Side-chain replacements in a nanobody against an HTH cro/C1-type domain-containing protein

The target is an HTH cro/C1-type domain-containing protein.

Target sequence: MKLSNNLKKYRKNIGLTQAELAELVKVSRKTINTLENGLYVPSTMLSLSIAKILNLTVEDIFFIEL

Starting nanobody, numbered sequentially: EVQLLESGGGEVQPGGSLRLSCAASGFSIRNYQLSWYRQAPGKQREWVSVILTDGETFYAESVKGRFTISRDNAKNTLYLQMSSLRAEDTAVYYCTSVGMPKRRGGENEVYWGQGTLVTVKP

Predicted starting complex, target first:
Amino acid sequence: MKLSNNLKKYRKNIGLTQAELAELVKVSRKTINTLENGLYVPSTMLSLSIAKILNLTVEDIFFIEL
Amino acid sequence: EVQLLESGGGEVQPGGSLRLSCAASGFSIRNYQLSWYRQAPGKQREWVSVILTDGETFYAESVKGRFTISRDNAKNTLYLQMSSLRAEDTAVYYCTSVGMPKRRGGENEVYWGQGTLVTVKP
């Protein structure tokens, strides 16, 4: 079981760079990059912040995969 | 039909002010996240500011303290008050709206305006 995401797709859809999203949710660009590449499991707070900025639910972005 | 129309651009001296408007038609902005982006000649488009559906606002560091985003849901209009303008603020400014997906599993509803030019004289 692992956490997967479509963050890159949704971020690009609204026109944000990794750096811009990172600034908005108060993390480093590297954090966004590792998250998008499946190398980082975000905290609940970070997940909710990202979803709020993208006007999506957490489940729109993140999902469990086997 | 859905449309976003920016207005209020023009030429201004350094240190001057402008107020941009973005009038929406074909949908109510009430449930949309609204943003301003800008693109300077020869550069990539960059995010400037966002106002969320709950009224919370965010700004790019380069404009923080100088620009104010606001919305008027009754007039269906987004605003950007710009002050202390600098040469690096010269760009075409675009407004955007982002709504929640209409269908589960679908993409956000994203609309873009055509842009309004702001020129800050050197």

All structures, and all judgments of whether a change strengthens, weakens or maintains binding, are computed rather than measured.

The first mutant combines Q33R in CDR1 with D54F in CDR2 and ranks far lower than the starting design, which remains the baseline. Arginine preserves glutamine's hydrogen bond to the target's I53 backbone, but phenylalanine forfeits a salt bridge with target K52. Binder N108 also loses its hydrogen bonds to the target backbone. Either replacement could be responsible.

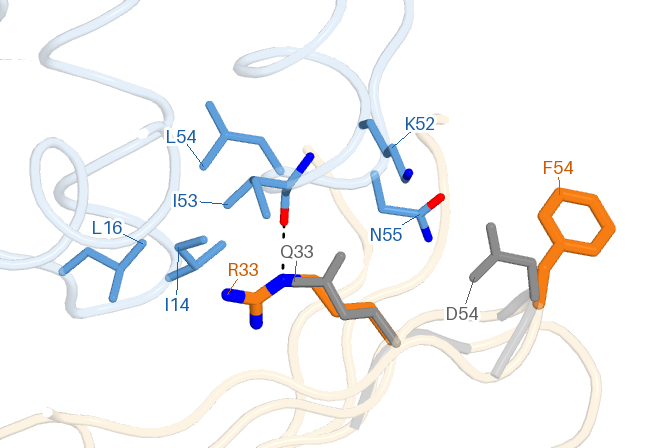
Q33R and D54F near target K52, I53 and N55, with old side chains gray, new ones orange and target residues blue. Only one of the repeated predictions is pictured each time, with dashes for its possible hydrogen bonds; the text follows the consensus of the predictions, so the two can differ.

N108I, in CDR3, scores far below the baseline. Asparagine hydrogen-bonds to the backbone of target L54 and N55, which isoleucine's hydrocarbon side chain cannot do. That is a plausible cause, although the mutant cannot be placed reliably on the target.

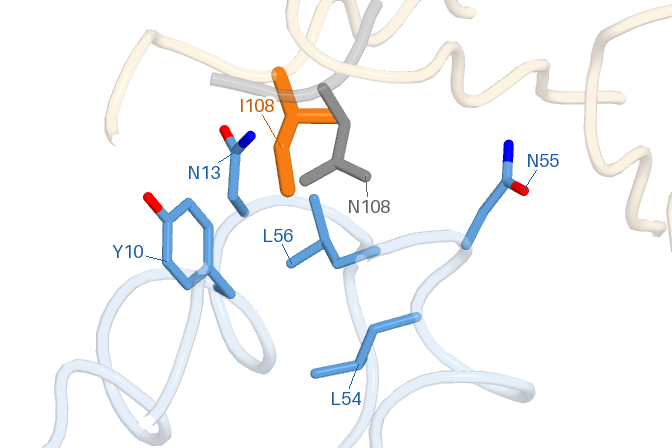
N108I beside target L54, N55 and L56.

Together, the CDR2 replacements V50P and L52I rank lower. Proline sits more snugly against target L24, and isoleucine still meets target K52. However, binder D54 loses its salt bridge and N108 its bond to target N55, polar losses that may outweigh the added packing.

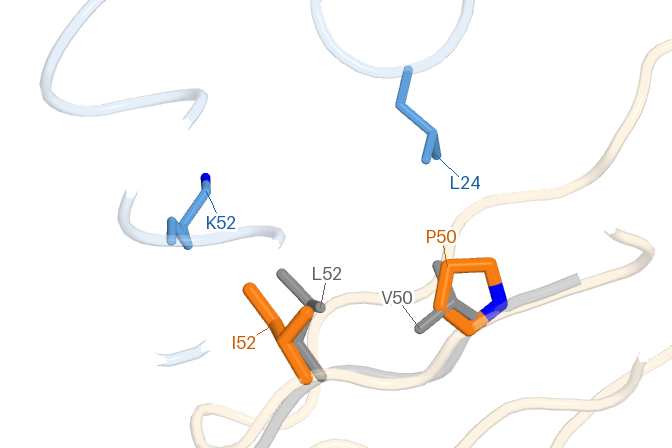
V50P and L52I with target L24 and K52.

Pairing Y59L in CDR2 with M100R in CDR3 gives a mutant that ranks higher and becomes the baseline. Position 59 only grazes target E23 either way, while arginine trades methionine's contact with target N55 for glancing contacts along N55, L56 and T57. These contacts do not explain the gain.

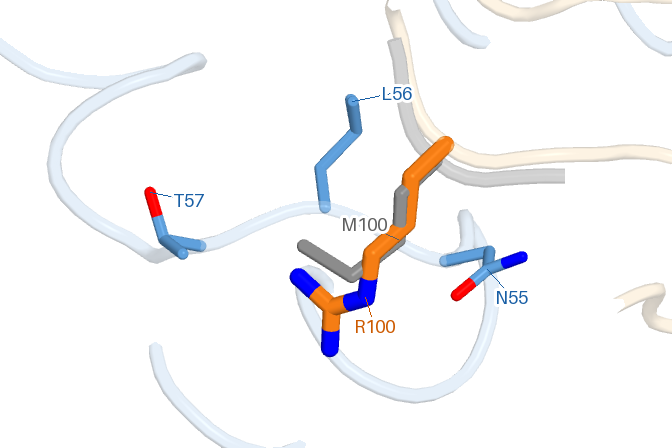
M100R alongside target N55, L56 and T57.

N108Q scores about level with the baseline and is not kept. Glutamine is longer than asparagine but carries the same amide, which still bonds to the backbone of target L54 and N55. The site appears to tolerate extra length when that chemistry survives.

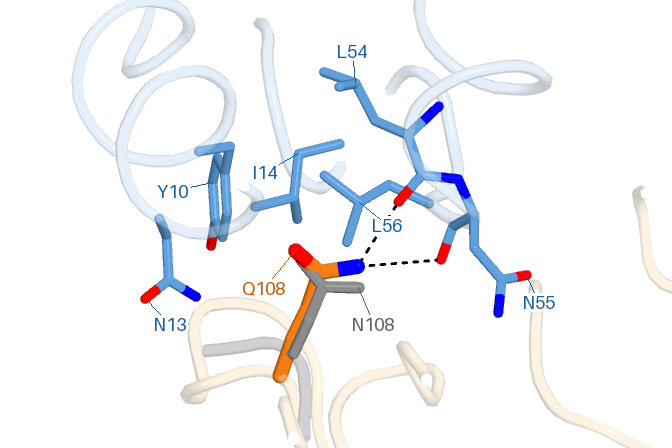
N108Q among target Y10, L54, N55 and L56.

With N108F, the design ranks far lower. The ring lies against target Y10, N13, I14, L54 and L56, but cannot supply the amide's hydrogen bonds, and binder V98 loses its backbone bond to target N55. Broader contact seems a poor substitute for polar pairing with this loop.

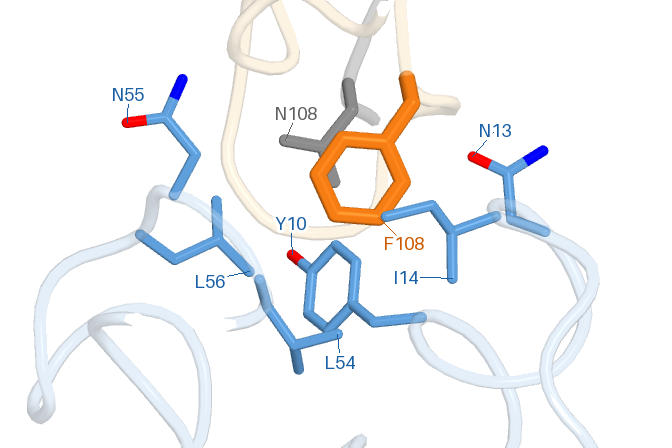
N108F with target Y10, N13, I14, L54 and L56.

Combining N31D in CDR1 with N108Q leaves the ranking essentially unchanged, and neither is retained. Position 31 only skims target N55, whether neutral or charged. Glutamine again maintains the bonds to the target backbone, supporting the importance of an amide at 108.

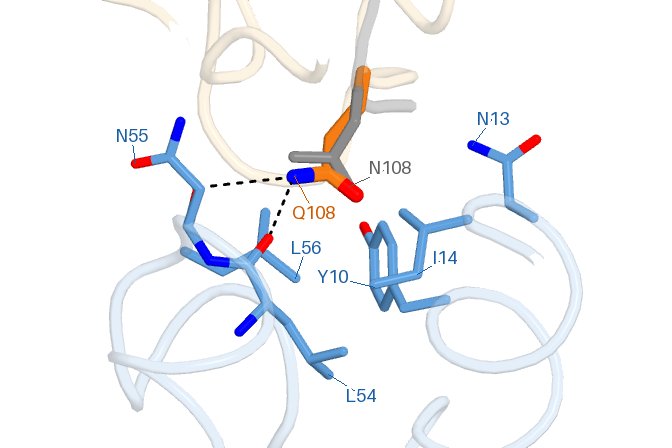
N108Q next to target L54, N55 and L56.

The CDR3 pair R100Y and G105K scores far below the baseline. Tyrosine rests against target L56 and T57, which arginine only brushes, while lysine finds no lasting partner in place of glycine's faint contact with target Y10. The contacts do not account for so large a drop.

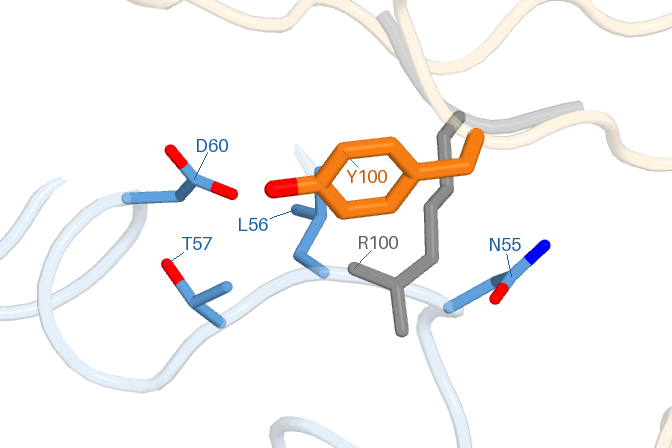
R100Y near target N55, L56, T57 and D60.

E107L, also in CDR3, scores above the baseline and is carried forward. Glutamate hardly engages target K9, Y10 and N13, whereas leucine settles against them. This helical face probably suits a nonpolar partner because, despite its polar groups, it offers an aromatic ring and lysine's hydrocarbon stem.

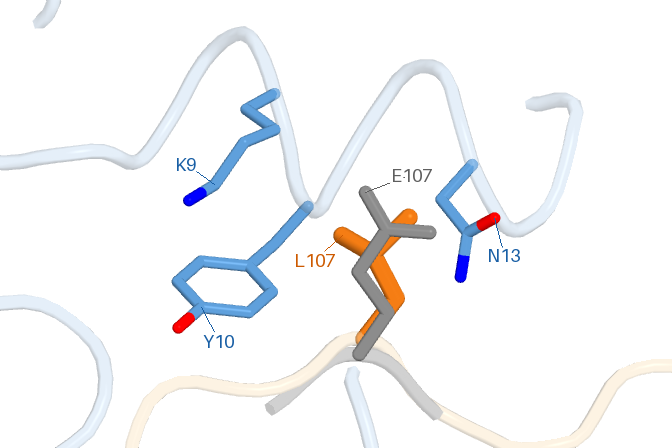
E107L beside target K9, Y10 and N13.

The mutant carrying Q33N and the CDR3 replacement G106Q ranks higher, and both enter the baseline. The shorter amide at 33 bonds to the backbone of target K52 as well as I53. Nearby, binder N31 gains a backbone bond to target N55, and binder L52 meets target I53. Position 106 stays peripheral, so Q33N is the likelier contributor, though it is not tested alone.

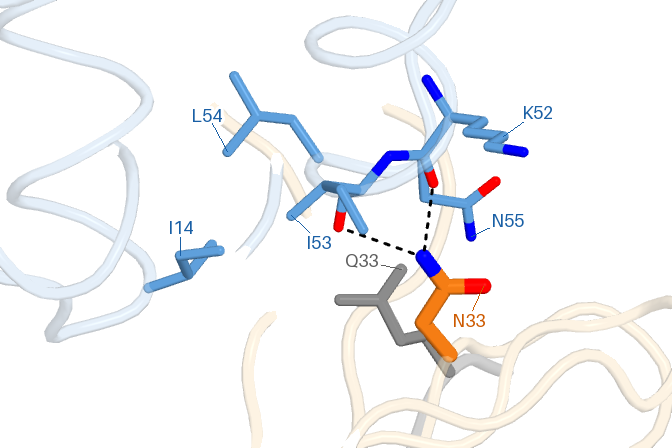
Q33N with target K52, I53 and N55.

N33Q together with V110Y in CDR3 ranks far lower. Restoring glutamine removes the bond to target K52 and the contacts just gained by binder N31 and L52. Tyrosine keeps valine's contact with target N13 and adds a bond to the I14 backbone. The reversal, the ring's bulk or both may be at fault.

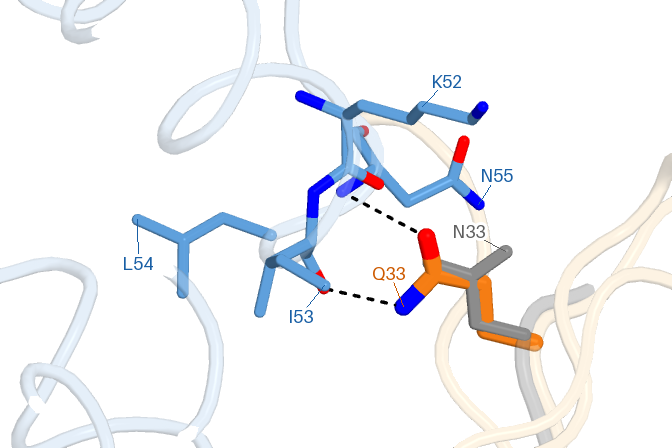
N33Q near target K52, I53 and N55.

Y32T, in CDR1, ranks about even with the baseline, which stands. Both side chains merely skirt target N55, suggesting that the aromatic ring contributes little to recognition.

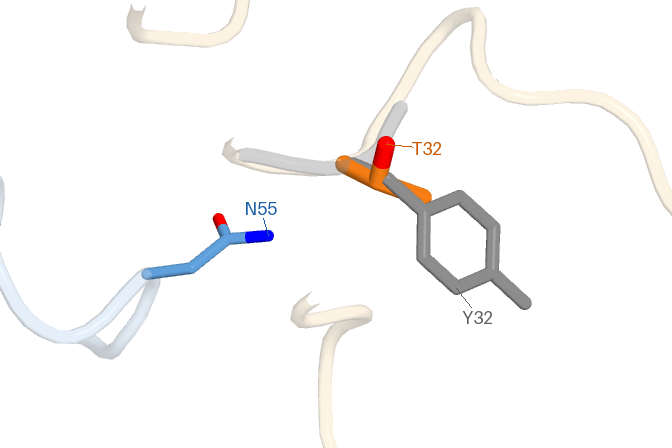
Y32T beside target N55.

V110W scores below the baseline. Valine nestles against target N13, while tryptophan hydrogen-bonds to it instead. Both mutants with an aromatic residue at 110 thus rank lower despite a new hydrogen bond, which hints that a compact side chain fits better.

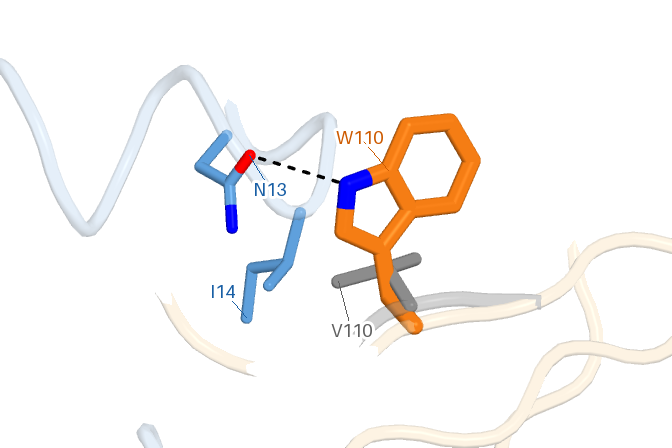
V110W with target N13 and I14.

The replacement L52P makes no appreciable difference to the ranking and is set aside. Proline retains leucine's contact with target K52 but not with I53. Meanwhile binder D54 forms a salt bridge with that lysine and binder F58 leans against it, possibly compensating.

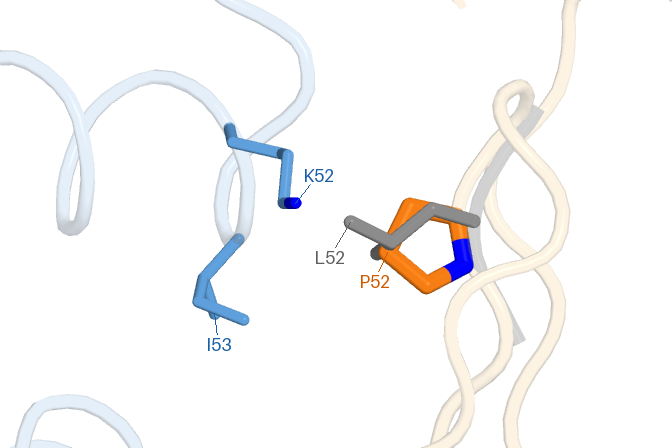
L52P next to target K52 and I53.

R100P with Q106E scores on a par with the baseline and is not adopted. In the current baseline, R100 forms a salt bridge with target D60, which proline gives up, while position 106 still only brushes target Y10. The bridge appears dispensable, at least in this combination.

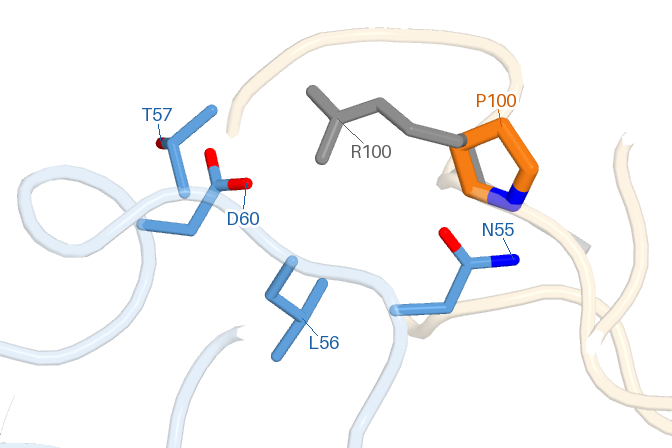
R100P near target N55 and D60.

A mutant bearing N33I and R100L ranks lower. Both new side chains contact target N55, but isoleucine cannot bond to the backbone of target K52 and I53, and leucine cannot pair with target D60. Because the preceding mutant tolerates losing that bridge, suspicion falls mainly on position 33.

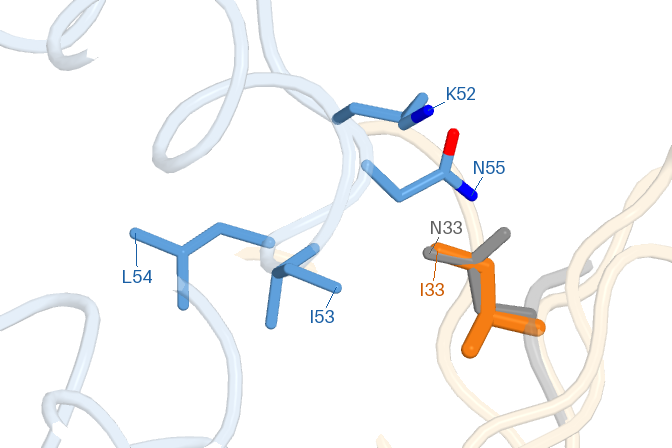
N33I among target K52, I53 and N55.

G99H, in CDR3, scores below the baseline. Glycine lightly touches target N55, whereas histidine makes no persistent contact, and binder N31 loses its backbone bond to N55. Adding a side chain may disturb how the binder's loops sit together.

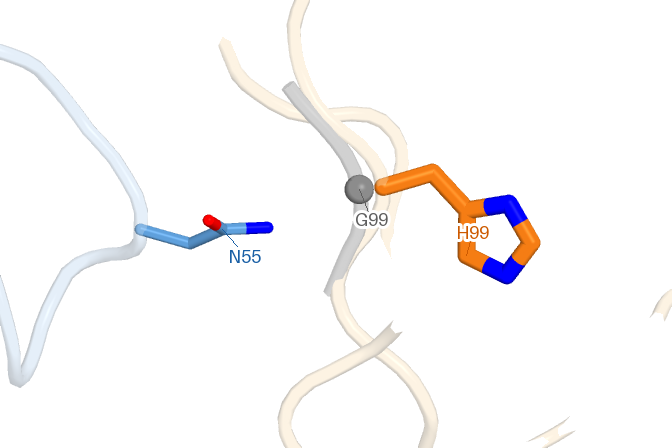
G99H beside target N55.

The CDR3 replacements R104K and G105Y leave the ranking about where it is, and the baseline stays. Lysine loses arginine's marginal contacts with target E59 and D60, and tyrosine, like glycine, only grazes target K9 and Y10. Neither position seems to carry much of the interface.

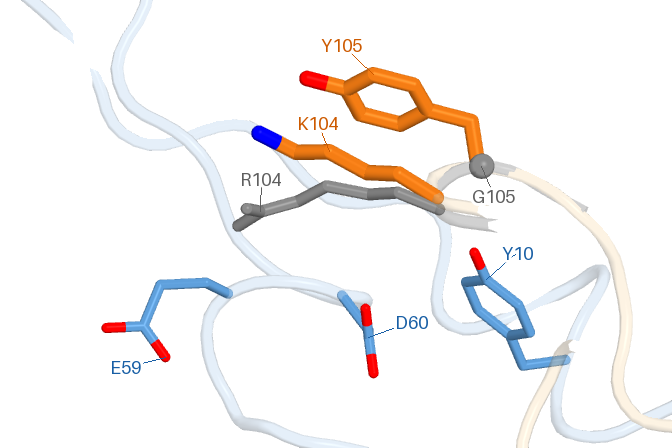
R104K and G105Y with target Y10, E59 and D60.

The best design overall carries Q33N, Y59L, M100R, G106Q and E107L. It ranks far higher than the start, and its interface is predicted with confidence.

Final sequence: EVQLLESGGGEVQPGGSLRLSCAASGFSIRNYNLSWYRQAPGKQREWVSVILTDGETFLAESVKGRFTISRDNAKNTLYLQMSSLRAEDTAVYYCTSVGRPKRRGQLNEVYWGQGTLVTVKP

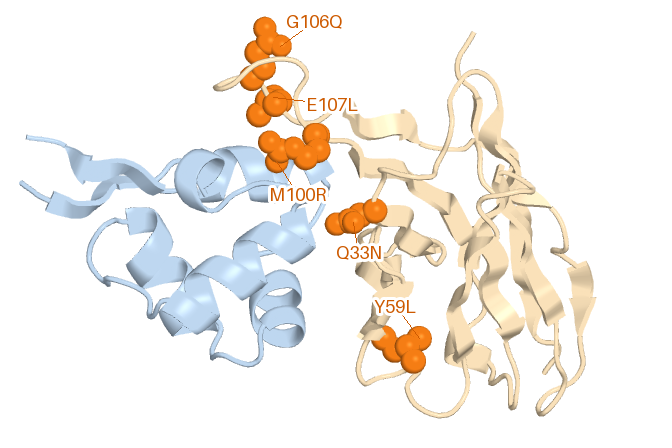
The whole final complex, with the target pale blue, the binder pale orange and side chains that differ from the start as orange spheres.

The predictions favor a binder that hydrogen-bonds to the target backbone from K52 to N55, where a helix gives way to a loop. Amides serve this role: asparagine at binder position 33, and asparagine or glutamine at 108. Against the target helix bearing K9, Y10, N13 and I14, they favor aliphatic side chains, with leucine at 107 and valine at 110, accompanied by V98.

The modelled interface also rests on residues never varied here. Binder Y37, W47 and F58 cover target L16, L24 and I53 between them, and binder E56 pairs with target K52. Binder positions 32, 104 and 106 appear more permissive. The changes to avoid are hydrophobic residues in place of the amides at 33 and 108, large aromatics at 110, and bulk at glycine 99. Extra contact alone is no assurance of stronger predicted binding, especially when it costs hydrogen bonds to the target backbone.